# Tuning an antibody against a bacterial receiver protein

The starting design is an antibody Fv, a paired VH and VL, modelled against a largely helical face of a response regulator receiver protein from Arcanobacterium haemolyticum. Every structure and binding effect described here is computed, not measured.

Target: MDTTKKILVYSDNSDVRESVKRAVGRKVGHTSTPIEWVEGATPDGTILKIREAEEACEPFDLLILDAETPKLGGIGLGKMVRDEINEEIPYIVLIARPQDEWLARVARPEAILNYPTDLPQLTTSVESLIG

Starting design: VH: QVQLQQSGADLVRPGASVKLSCTASGFKLLFYKIHWVKQRPEQGLEWIGRIFLKYGDIKYAPKFQDKATLTADTSSNTAYLQLSSLTSEDTAVYYCGRMYYDSSWGQGTTLTVSS VL: DIVMTQSQKLMSTSVGDRVSITCKASQIIALFVAWYQQKPGQSPKPLIYLMSNRYTGVPDRFTGSGSGTDFTLTINNVQSDDLADYFCLQYAQLPETFGAGTKLELK

Predicted complex (target, then binder):
């Protein structure tokens, strides 16, 4: 029985969200497991969606977080979710500049990828983490 | 309105135990981590630990591992800090709260340990 | 444990001034620092999280900045209501640790 995997993509930039969804697709890598995509465009809206999933006992399986999102970047959001909402949800941080990797590592994401350069690797990371 | 109402001031003897309470309103305690912090006038603020009922997850600062016990009760929406083997070093104000994005602190409970 | 050092224990200022309160971490903590304000007899009030984000209701004259290990809370146009103790907190790793505090008072 294939259980749908729920993935949240977080960015204020709709092009980033669409590029992520296009790169990963509707299934987990080469498996038959379908993906339910949920988009987060703002900090408050995204935190609310994550909290609501927790209250419904249907937590997200993966977060893909754009570090360049204004007000609350993906590094901060990922750390906050892990620290205050759910320690078990894996997350991937997308960084715009390779030199920001050291900052992202303090949050201990499961993967750090350069956007858009590492988009071809994104499916592999998703399959490795939730496949 | 998110609120955390803490129990009133307490005066206890050395060697005793005490259980301080922190009752949440405006949110379900089950889904939030509740942190506890100790403050002494000349020693500043010290993080004691936190409890997350939904996952049965409790963490303590090493200094408080053998001093503090965190519990909570969903039916009363209340978190508890139990302090054992009280000494004068335990005289402090104790705060409970949510932290980071959803930060909200209780009003504090003054504990006095006096012989 | 990560040590948070507020080297300025006491700062004297005047209404209308610009004040900078500093905090240094013993290791890189990226942006995982918060600032709290505390007045006598009150619980700590959250001001800043994630180094630079103001909590709701905090005036925009309070700003946070920093660079991995060195962090600053800046108060522009100091008001008498801003006279308080200010604490930094790191939450990059457990146990969470506070600075010893900086008291802001009138000259």
């Amino acid at each position: 029985m294939d259980t749908t995997k729920k993935i949240l993509v977080y960015s204020d930039n709709s092009d980033v969200r669409e590029s992520v969804k296009r790169a990963v697709g509707r299934k987990v890598g080469h498996t038959s497991t379908p993906i339910e995509w949920v988009e987060g465009a703002t900090p408050d809206g995204t935190i609310l969606k994550i909290r609501e999933a927790e209250e419904a006992c249907e937590p997200f399986d993966l977060l893909i977080l754009d570090a360049e999102t204004p007000k609350l970047g993906g590094i901060g959001l990922g750390k906050m979710v892990r620290d205050e909402i759910n320690e078990e949800i894996p997350y991937i941080v997308l960084i715009a500049r390779p030199q920001d990797e050291w900052l992202a590592r303090v949050a201990r994401p499961e993967a750090i990828l350069n956007y858009p350069t590492d988009l071809p690797q994104l499916t592999t990371s998703v399959e490795s983490l939730i496949g | 309105q998110v609120q955390l109402q803490q129990s009133g001031a307490d005066l206890v003897r050395p060697g005793a135990s005490v259980k301080l309470s922190c009752t949440a309103s405006g949110f379900k305690l089950l889904f939030y981590k509740i942190h506890w912090v100790k403050q002494r006038p000349e020693q500043g603020l010290e993080w004691i630990g936190r409890i997350f009922l939904k996952y049965g997850d409790i963490k303590y600062a090493p200094k408080f591992q053998d001093k503090a016990t965190l519990t909570a009760d969903t039916s009363s929406n209340t978190a508890y800090l139990q302090l054992s083997s009280l000494t004068s070093e335990d005289t402090a104000v104790y705060y409970c709260g949510r932290m980071y994005y959803d930060s909200s602190w209780g009003q504090g409970t003054t504990l006095t340990v006096s012989s | 444990d990560i040590v948070m050092t507020q080297s300025q224990k006491l700062m004297s200022t005047s209404v209308g001034d610009r004040v900078s309160i500093t905090c240094k971490a013993s290791q890189i903590i990226a942006l995982f620092v918060a600032w709290y304000q505390q007045k006598p007899g009150q619980s700590p009030k959250p001001l800043i999280y994630l180094m630079s984000n103001r909590y709701t209701g905090v005036p925009d004259r309070f700003t946070g900045s920093g660079s991995g290990t060195d962090f600053t809370l800046t108060i522009n146009n100091v008001q008498s209501d801003d006279l308080a103790d200010y604490f930094c907190l790191q939450y990059a790793q457990l146990p969470e640790t506070f600075g010893a505090g900086t008291k802001l008072e009138l000259k």

Numbering runs sequentially along each chain. Antibody residues carry a VH or VL label, and unlabelled residues belong to the target.

VH meets a highly charged surface. Its first loop lies against R51, E55, D83 and E84, its second reaches E54 and the stretch from I85 to E87, and its third sets VH Y101 among I47, L72 and M80. VL covers a greasier patch around W102, L103 and V106, and hydrogen bonds to K79.

Each mutant is built on, and compared with, the template: the best design so far.

## 1. VH Y100G

VH Y100 rests against D83 and E84. If glycine replaces it, the template is predicted to be matched as a binder, so tyrosine stays. Glycine makes no lasting contact, which suggests the ring contributes little on this acidic surface.

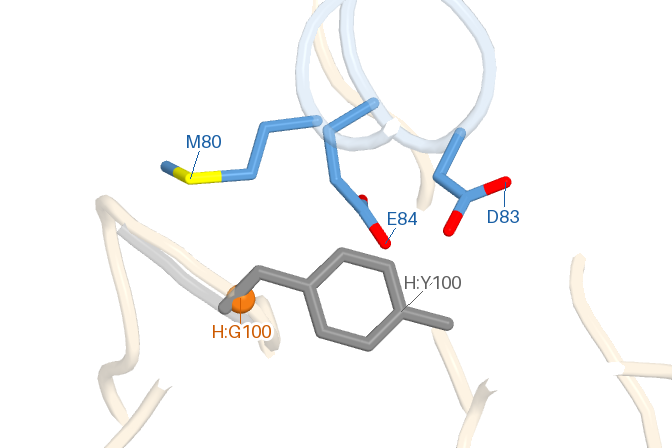
VH Y100G near M80, D83 and E84, with the old side chain gray, the new residue orange and target residues blue. Each close-up shows one of several predicted models, with close polar atoms joined by dashes; a bond that most other predictions lack is treated as absent in the text.

## 2. VH F31Y and VH K54N

VH F31 leans on E55 and hydrogen bonds to R51 through its backbone, while VH K54 bonds to both the backbone and the carboxylate of E54. The prediction for this mutant: no gain, no loss, and the template stands. Tyrosine preserves the phenylalanine's contacts, but asparagine only grazes E54, so that salt bridge looks dispensable.

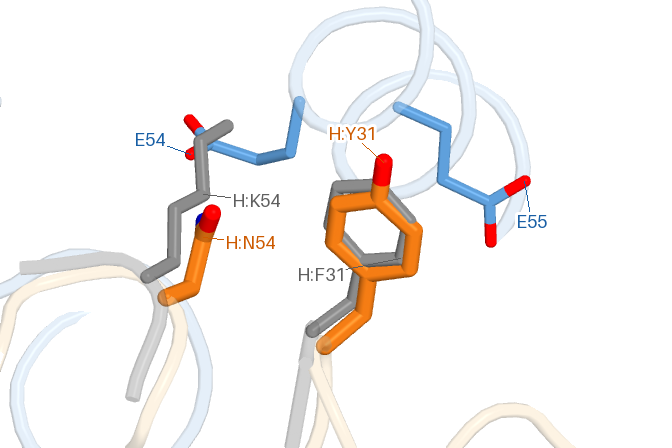
VH F31Y and VH K54N beside E54 and E55.

## 3. VH K54H

Here VH K54, the partner of E54, changes alone. By the model's reckoning, the histidine mutant binds about as well as the template, which is retained. Histidine scarcely reaches E54. Perhaps the original charge pair earns little more than it costs to strip away its water.

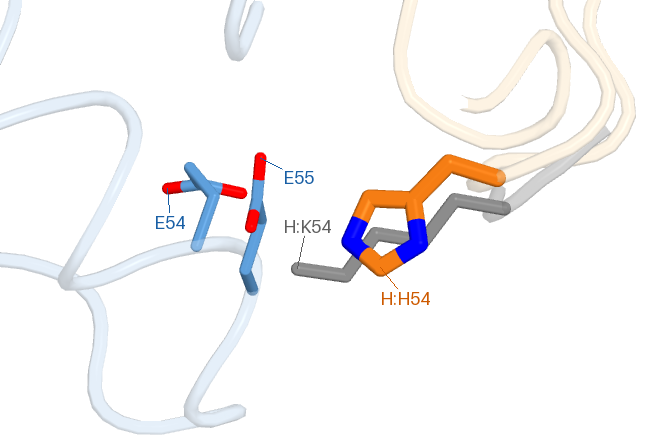
VH K54H beside E54 and E55.

## 4. VH Y32E

VH Y32 lies against R51. Carrying glutamate here, the antibody is expected to attach less firmly, and the substitution is dropped. A salt bridge to R51 forms, but the backbone hydrogen bond from VH F31 to R51 disappears. The ring may support the arginine in a way that an opposite charge cannot.

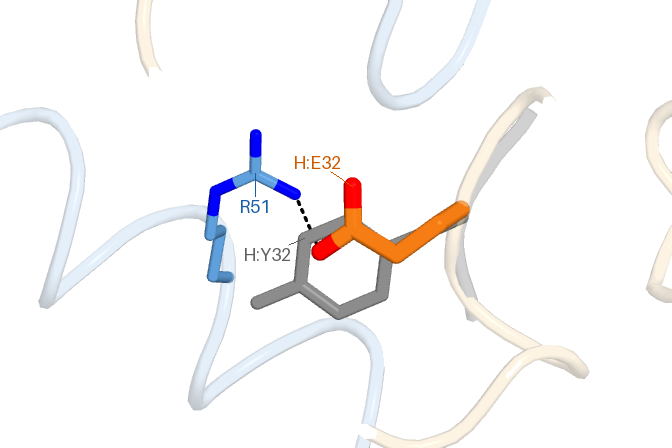
VH Y32E next to R51.

## 5. VL L50I

VL L50 touches L72 and G76. Introducing isoleucine keeps predicted affinity about level, so leucine remains. Isoleucine holds those contacts and adds M80, but the two similarly sized hydrophobic groups seem interchangeable here.

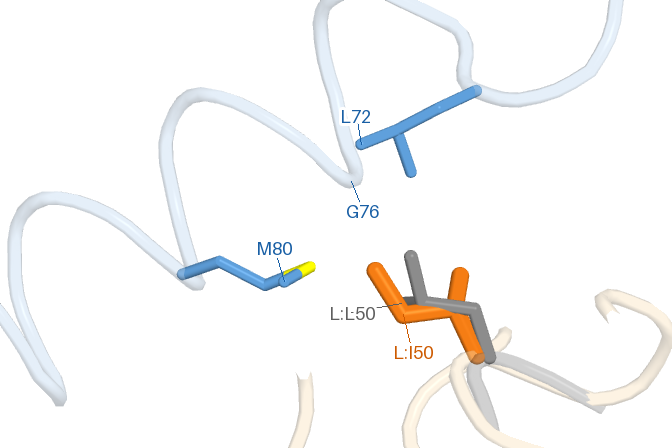
VL L50I with L72, G76 and M80.

## 6. VH F31I and VL I28V

VH F31 engages R51 and E55, and VL I28 sits against W102. If both substitutions go ahead, the template is predicted to remain the better binder, so neither is kept. Valine still meets W102, whereas VH I31 loses the backbone hydrogen bond and only brushes R51 and E55. Branching close to the backbone may disturb this loop, though the pair does not isolate the cause.

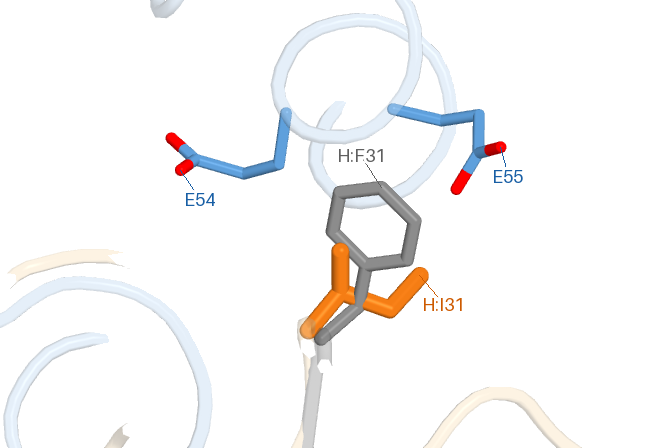
VH F31I near E54 and E55.

## 7. VH D102E

VH D102 forms a salt bridge with R51. The glutamate mutant is a keeper: it is predicted to bind better and becomes the template. The bridge survives, and the longer side chain also rests on M80. That extra reach probably lets it pair charges and cover nonpolar surface at once. Other contacts shift too: VL L31 meets L103 and VL Y49 bonds to the K71 backbone, while VL L50 leaves L72.

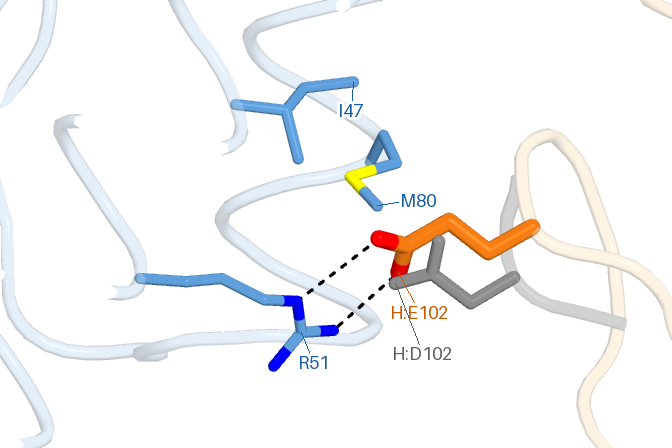
VH D102E among I47, R51 and M80.

## 8. VL A30W

Little VL A30 touches L103 and V106. The model rates the tryptophan mutant about as good a binder as the template, so alanine stays. The large ring contacts W102 and V106, but VH K33 and VH R50 lose their salt bridges to E87. Any local benefit may be cancelled across the interface.

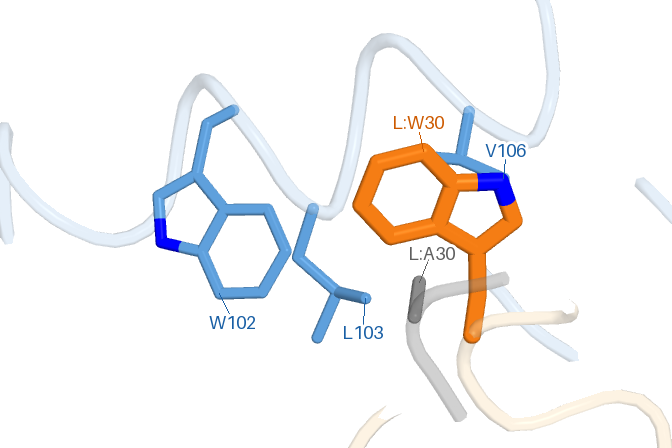
VL A30W with W102, L103 and V106.

## 9. VL I28V and VL A92E

VL I28 contacts W102, and the backbone of VL A92 hydrogen bonds to K79. With both substitutions, the antibody is expected to hold on about as firmly, and neither carries forward. Valine lets go of W102, while glutamate loses the K79 bond and settles against V106. These changes may balance, or the W102 contact may matter little.

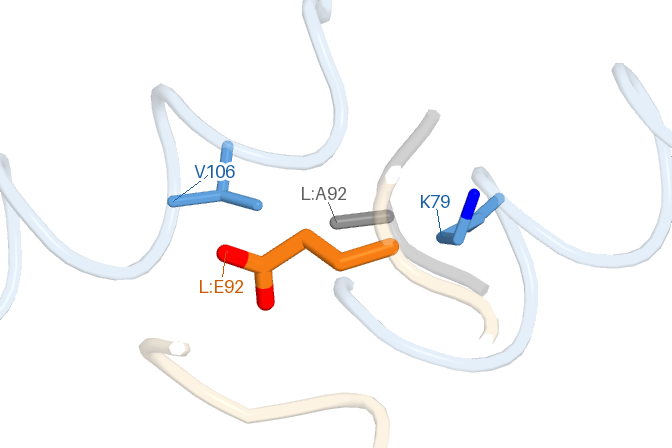
VL A92E near K79 and V106.

## 10. VH K33F and VL A92L

VH K33 lies along D83 and E84, bonds to the D83 backbone and pairs with E87. VL A92 offers its backbone to K79. Introducing phenylalanine and leucine raises predicted affinity, making this the new template.

VH F33 gives up the polar bonds but still covers D83 and E84. VL L92 keeps the K79 bond and adds contact with V106. Leucine suits that hydrophobic neighbour, and phenylalanine may be cheaper to bury than lysine, but the credit cannot be divided between them.

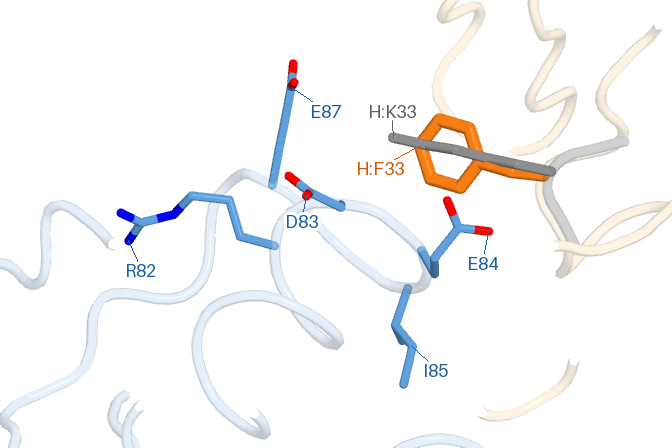
VH K33F against R82, D83, E84, I85 and E87.

## 11. VH F31L

VH F31 now touches E54 as well as E55, and still bonds to R51. If leucine takes its place, predicted binding roughly matches the template, which stays. Leucine retains E55 and the backbone bond, and VH K28 gains a salt bridge to E55. An aromatic ring seems optional provided the loop still holds R51.

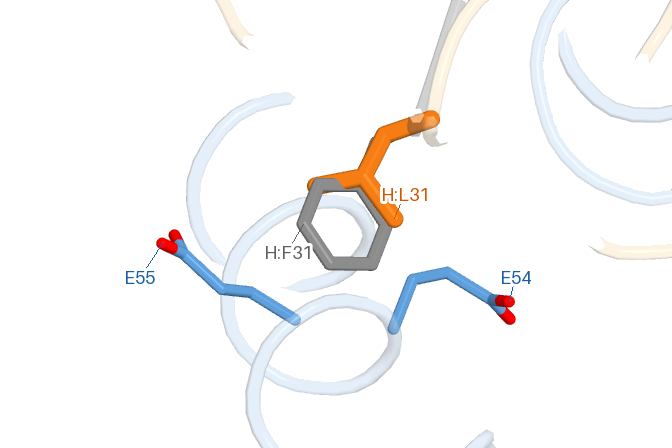
VH F31L beside E54 and E55.

## 12. VH R50S and VH D57P

In this template VH R50 only skims D83 and E87, while VH D57 sits near the like charge of E87. The computed verdict is neither gain nor loss, so both are set aside. Serine has no stable contact, proline hardly meets E87, and VH K59 picks up a salt bridge to it. Apparently E87 tolerates several arrangements of neighbours.

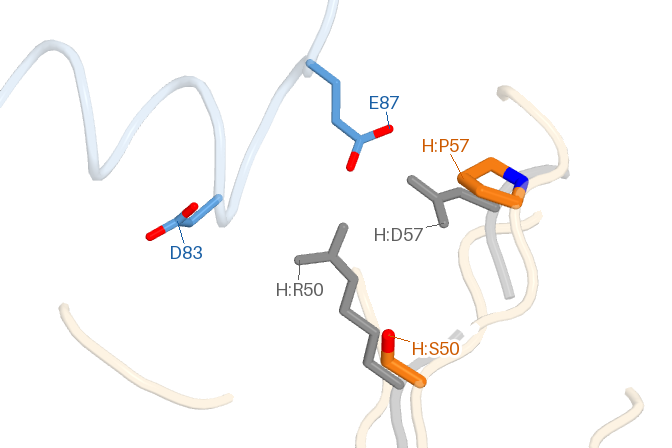
VH R50S and VH D57P near D83 and E87.

## 13. VH Y32D

The ring of VH Y32 still flanks R51. By the model's reckoning, the aspartate mutant is a far weaker binder than the template, and it is discarded. Aspartate pairs with R51, but the positive VH R98 now lies close to that arginine too. Both acids fare poorly here despite forming salt bridges, which points to lost ring packing, perhaps compounded this time by repulsion.

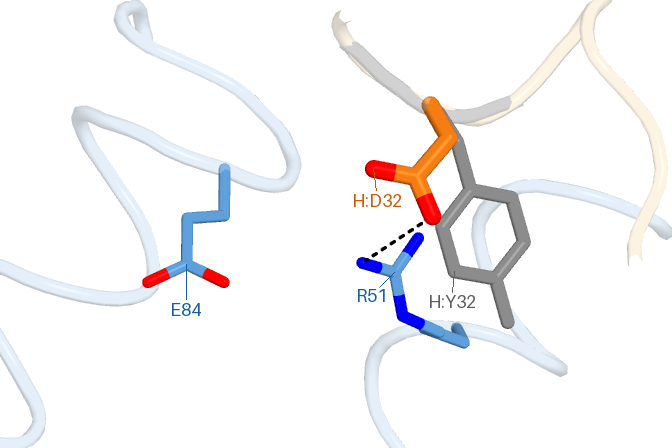
VH Y32D with R51 and E84.

## 14. VH F33T and VL L50Y

VH F33 covers D83 and E84, and VL L50 touches G76. Carrying threonine and tyrosine, the antibody is predicted to attach with similar firmness, leaving the template unchanged. Threonine rests on E84 and hydrogen bonds to its backbone, while tyrosine stays on G76. The new bond, or added contacts such as VH Y101 with P43, may make up for the missing phenyl ring.

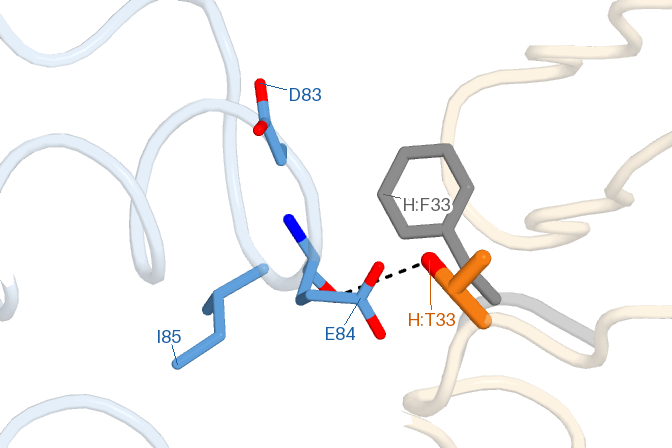
VH F33T beside D83, E84 and I85.

## 15. VH E102H and VL Y91D

VH E102 engages R51 and M80, and the backbone of VL Y91 bonds to K79. Introducing this pair lowers modelled affinity, so it is rejected. Aspartate preserves the K79 bond, but histidine abandons R51 and M80 for hydrogen bonding to E84. That is a likely cause, although removing the VL ring could also cost something.

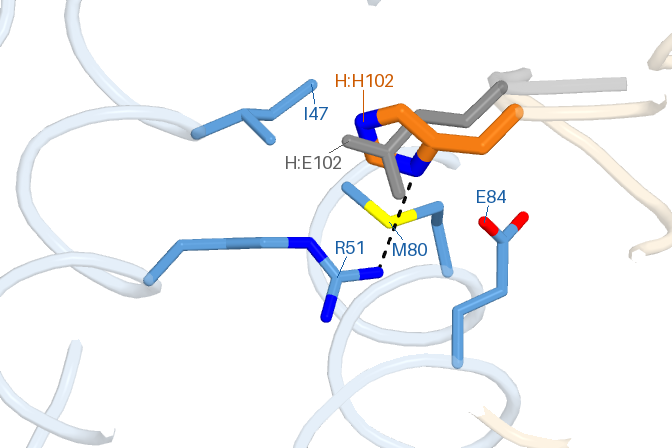
VH E102H among I47, R51, M80 and E84.

## 16. VH F52L

VH F52 presses against I85. If leucine goes in, the template is predicted to be outperformed, and this mutant replaces it. Leucine only grazes I85, while VH Y55 gains packing against E54. The smaller side chain may let the loop settle, but the contacts do not clearly explain the gain.

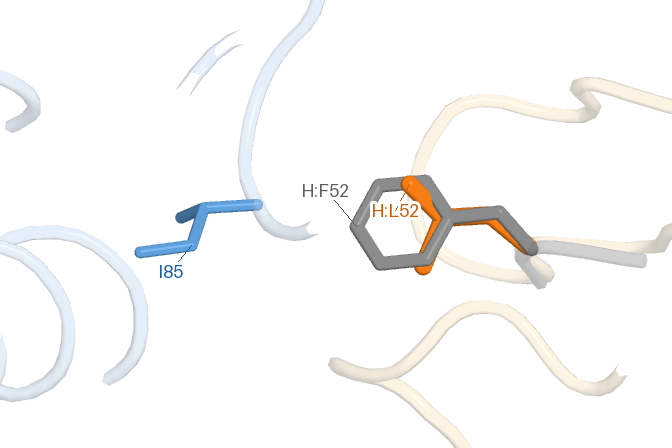
VH F52L next to I85.

## 17. VH D57S and VH M99I

VH D57 remains close to the negative E87, and VH M99 makes glancing contact with E84. This mutant is a predicted draw, and the template holds. Serine hydrogen bonds to E87, and isoleucine stays at the fringe of E84. Relieving the like charges brings no evident benefit, perhaps because water already screens them.

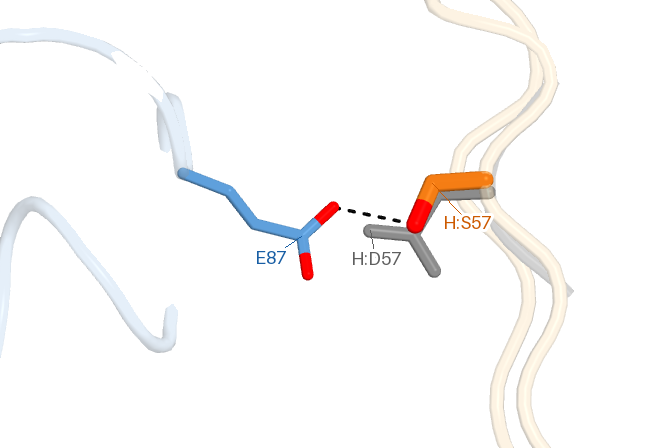
VH D57S next to E87.

## What this target wants

The best design carries VH K33F, VH F52L, VH D102E and VL A92L. It is predicted to bind far better than the start, and its interface is modelled with confidence.

Final design: VH: QVQLQQSGADLVRPGASVKLSCTASGFKLLFYFIHWVKQRPEQGLEWIGRILLKYGDIKYAPKFQDKATLTADTSSNTAYLQLSSLTSEDTAVYYCGRMYYESSWGQGTTLTVSS VL: DIVMTQSQKLMSTSVGDRVSITCKASQIIALFVAWYQQKPGQSPKPLIYLMSNRYTGVPDRFTGSGSGTDFTLTINNVQSDDLADYFCLQYLQLPETFGAGTKLELK

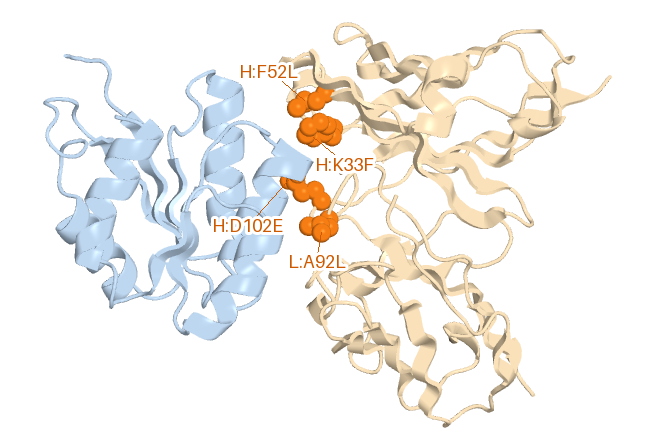
The final complex, with the target pale blue, the antibody pale orange and the substituted side chains as orange spheres.

The clearest preferences surround R51. The predictions favor tyrosine at VH 32, a glutamate at VH 102 that reaches both R51 and M80, and a residue at VH 31 that preserves the backbone bond to R51, as phenylalanine, tyrosine and leucine do.

Elsewhere they favor leucine over phenylalanine at VH 52, and the combination of VH F33 over D83 and E84 with VL L92 against V106. VH Y101 and VL F32 also supply broad aromatic contact, though no mutant tests their importance. VH 54, VH 57, VH 100, VL 30 and VL 50 tolerate the substitutions tried.

The predictions argue against acids at VH 32 and, less certainly because they come in pairs, against isoleucine at VH 31 and histidine at VH 102. Even on this charged surface, they favor a salt bridge that comes with good packing over one that takes its place.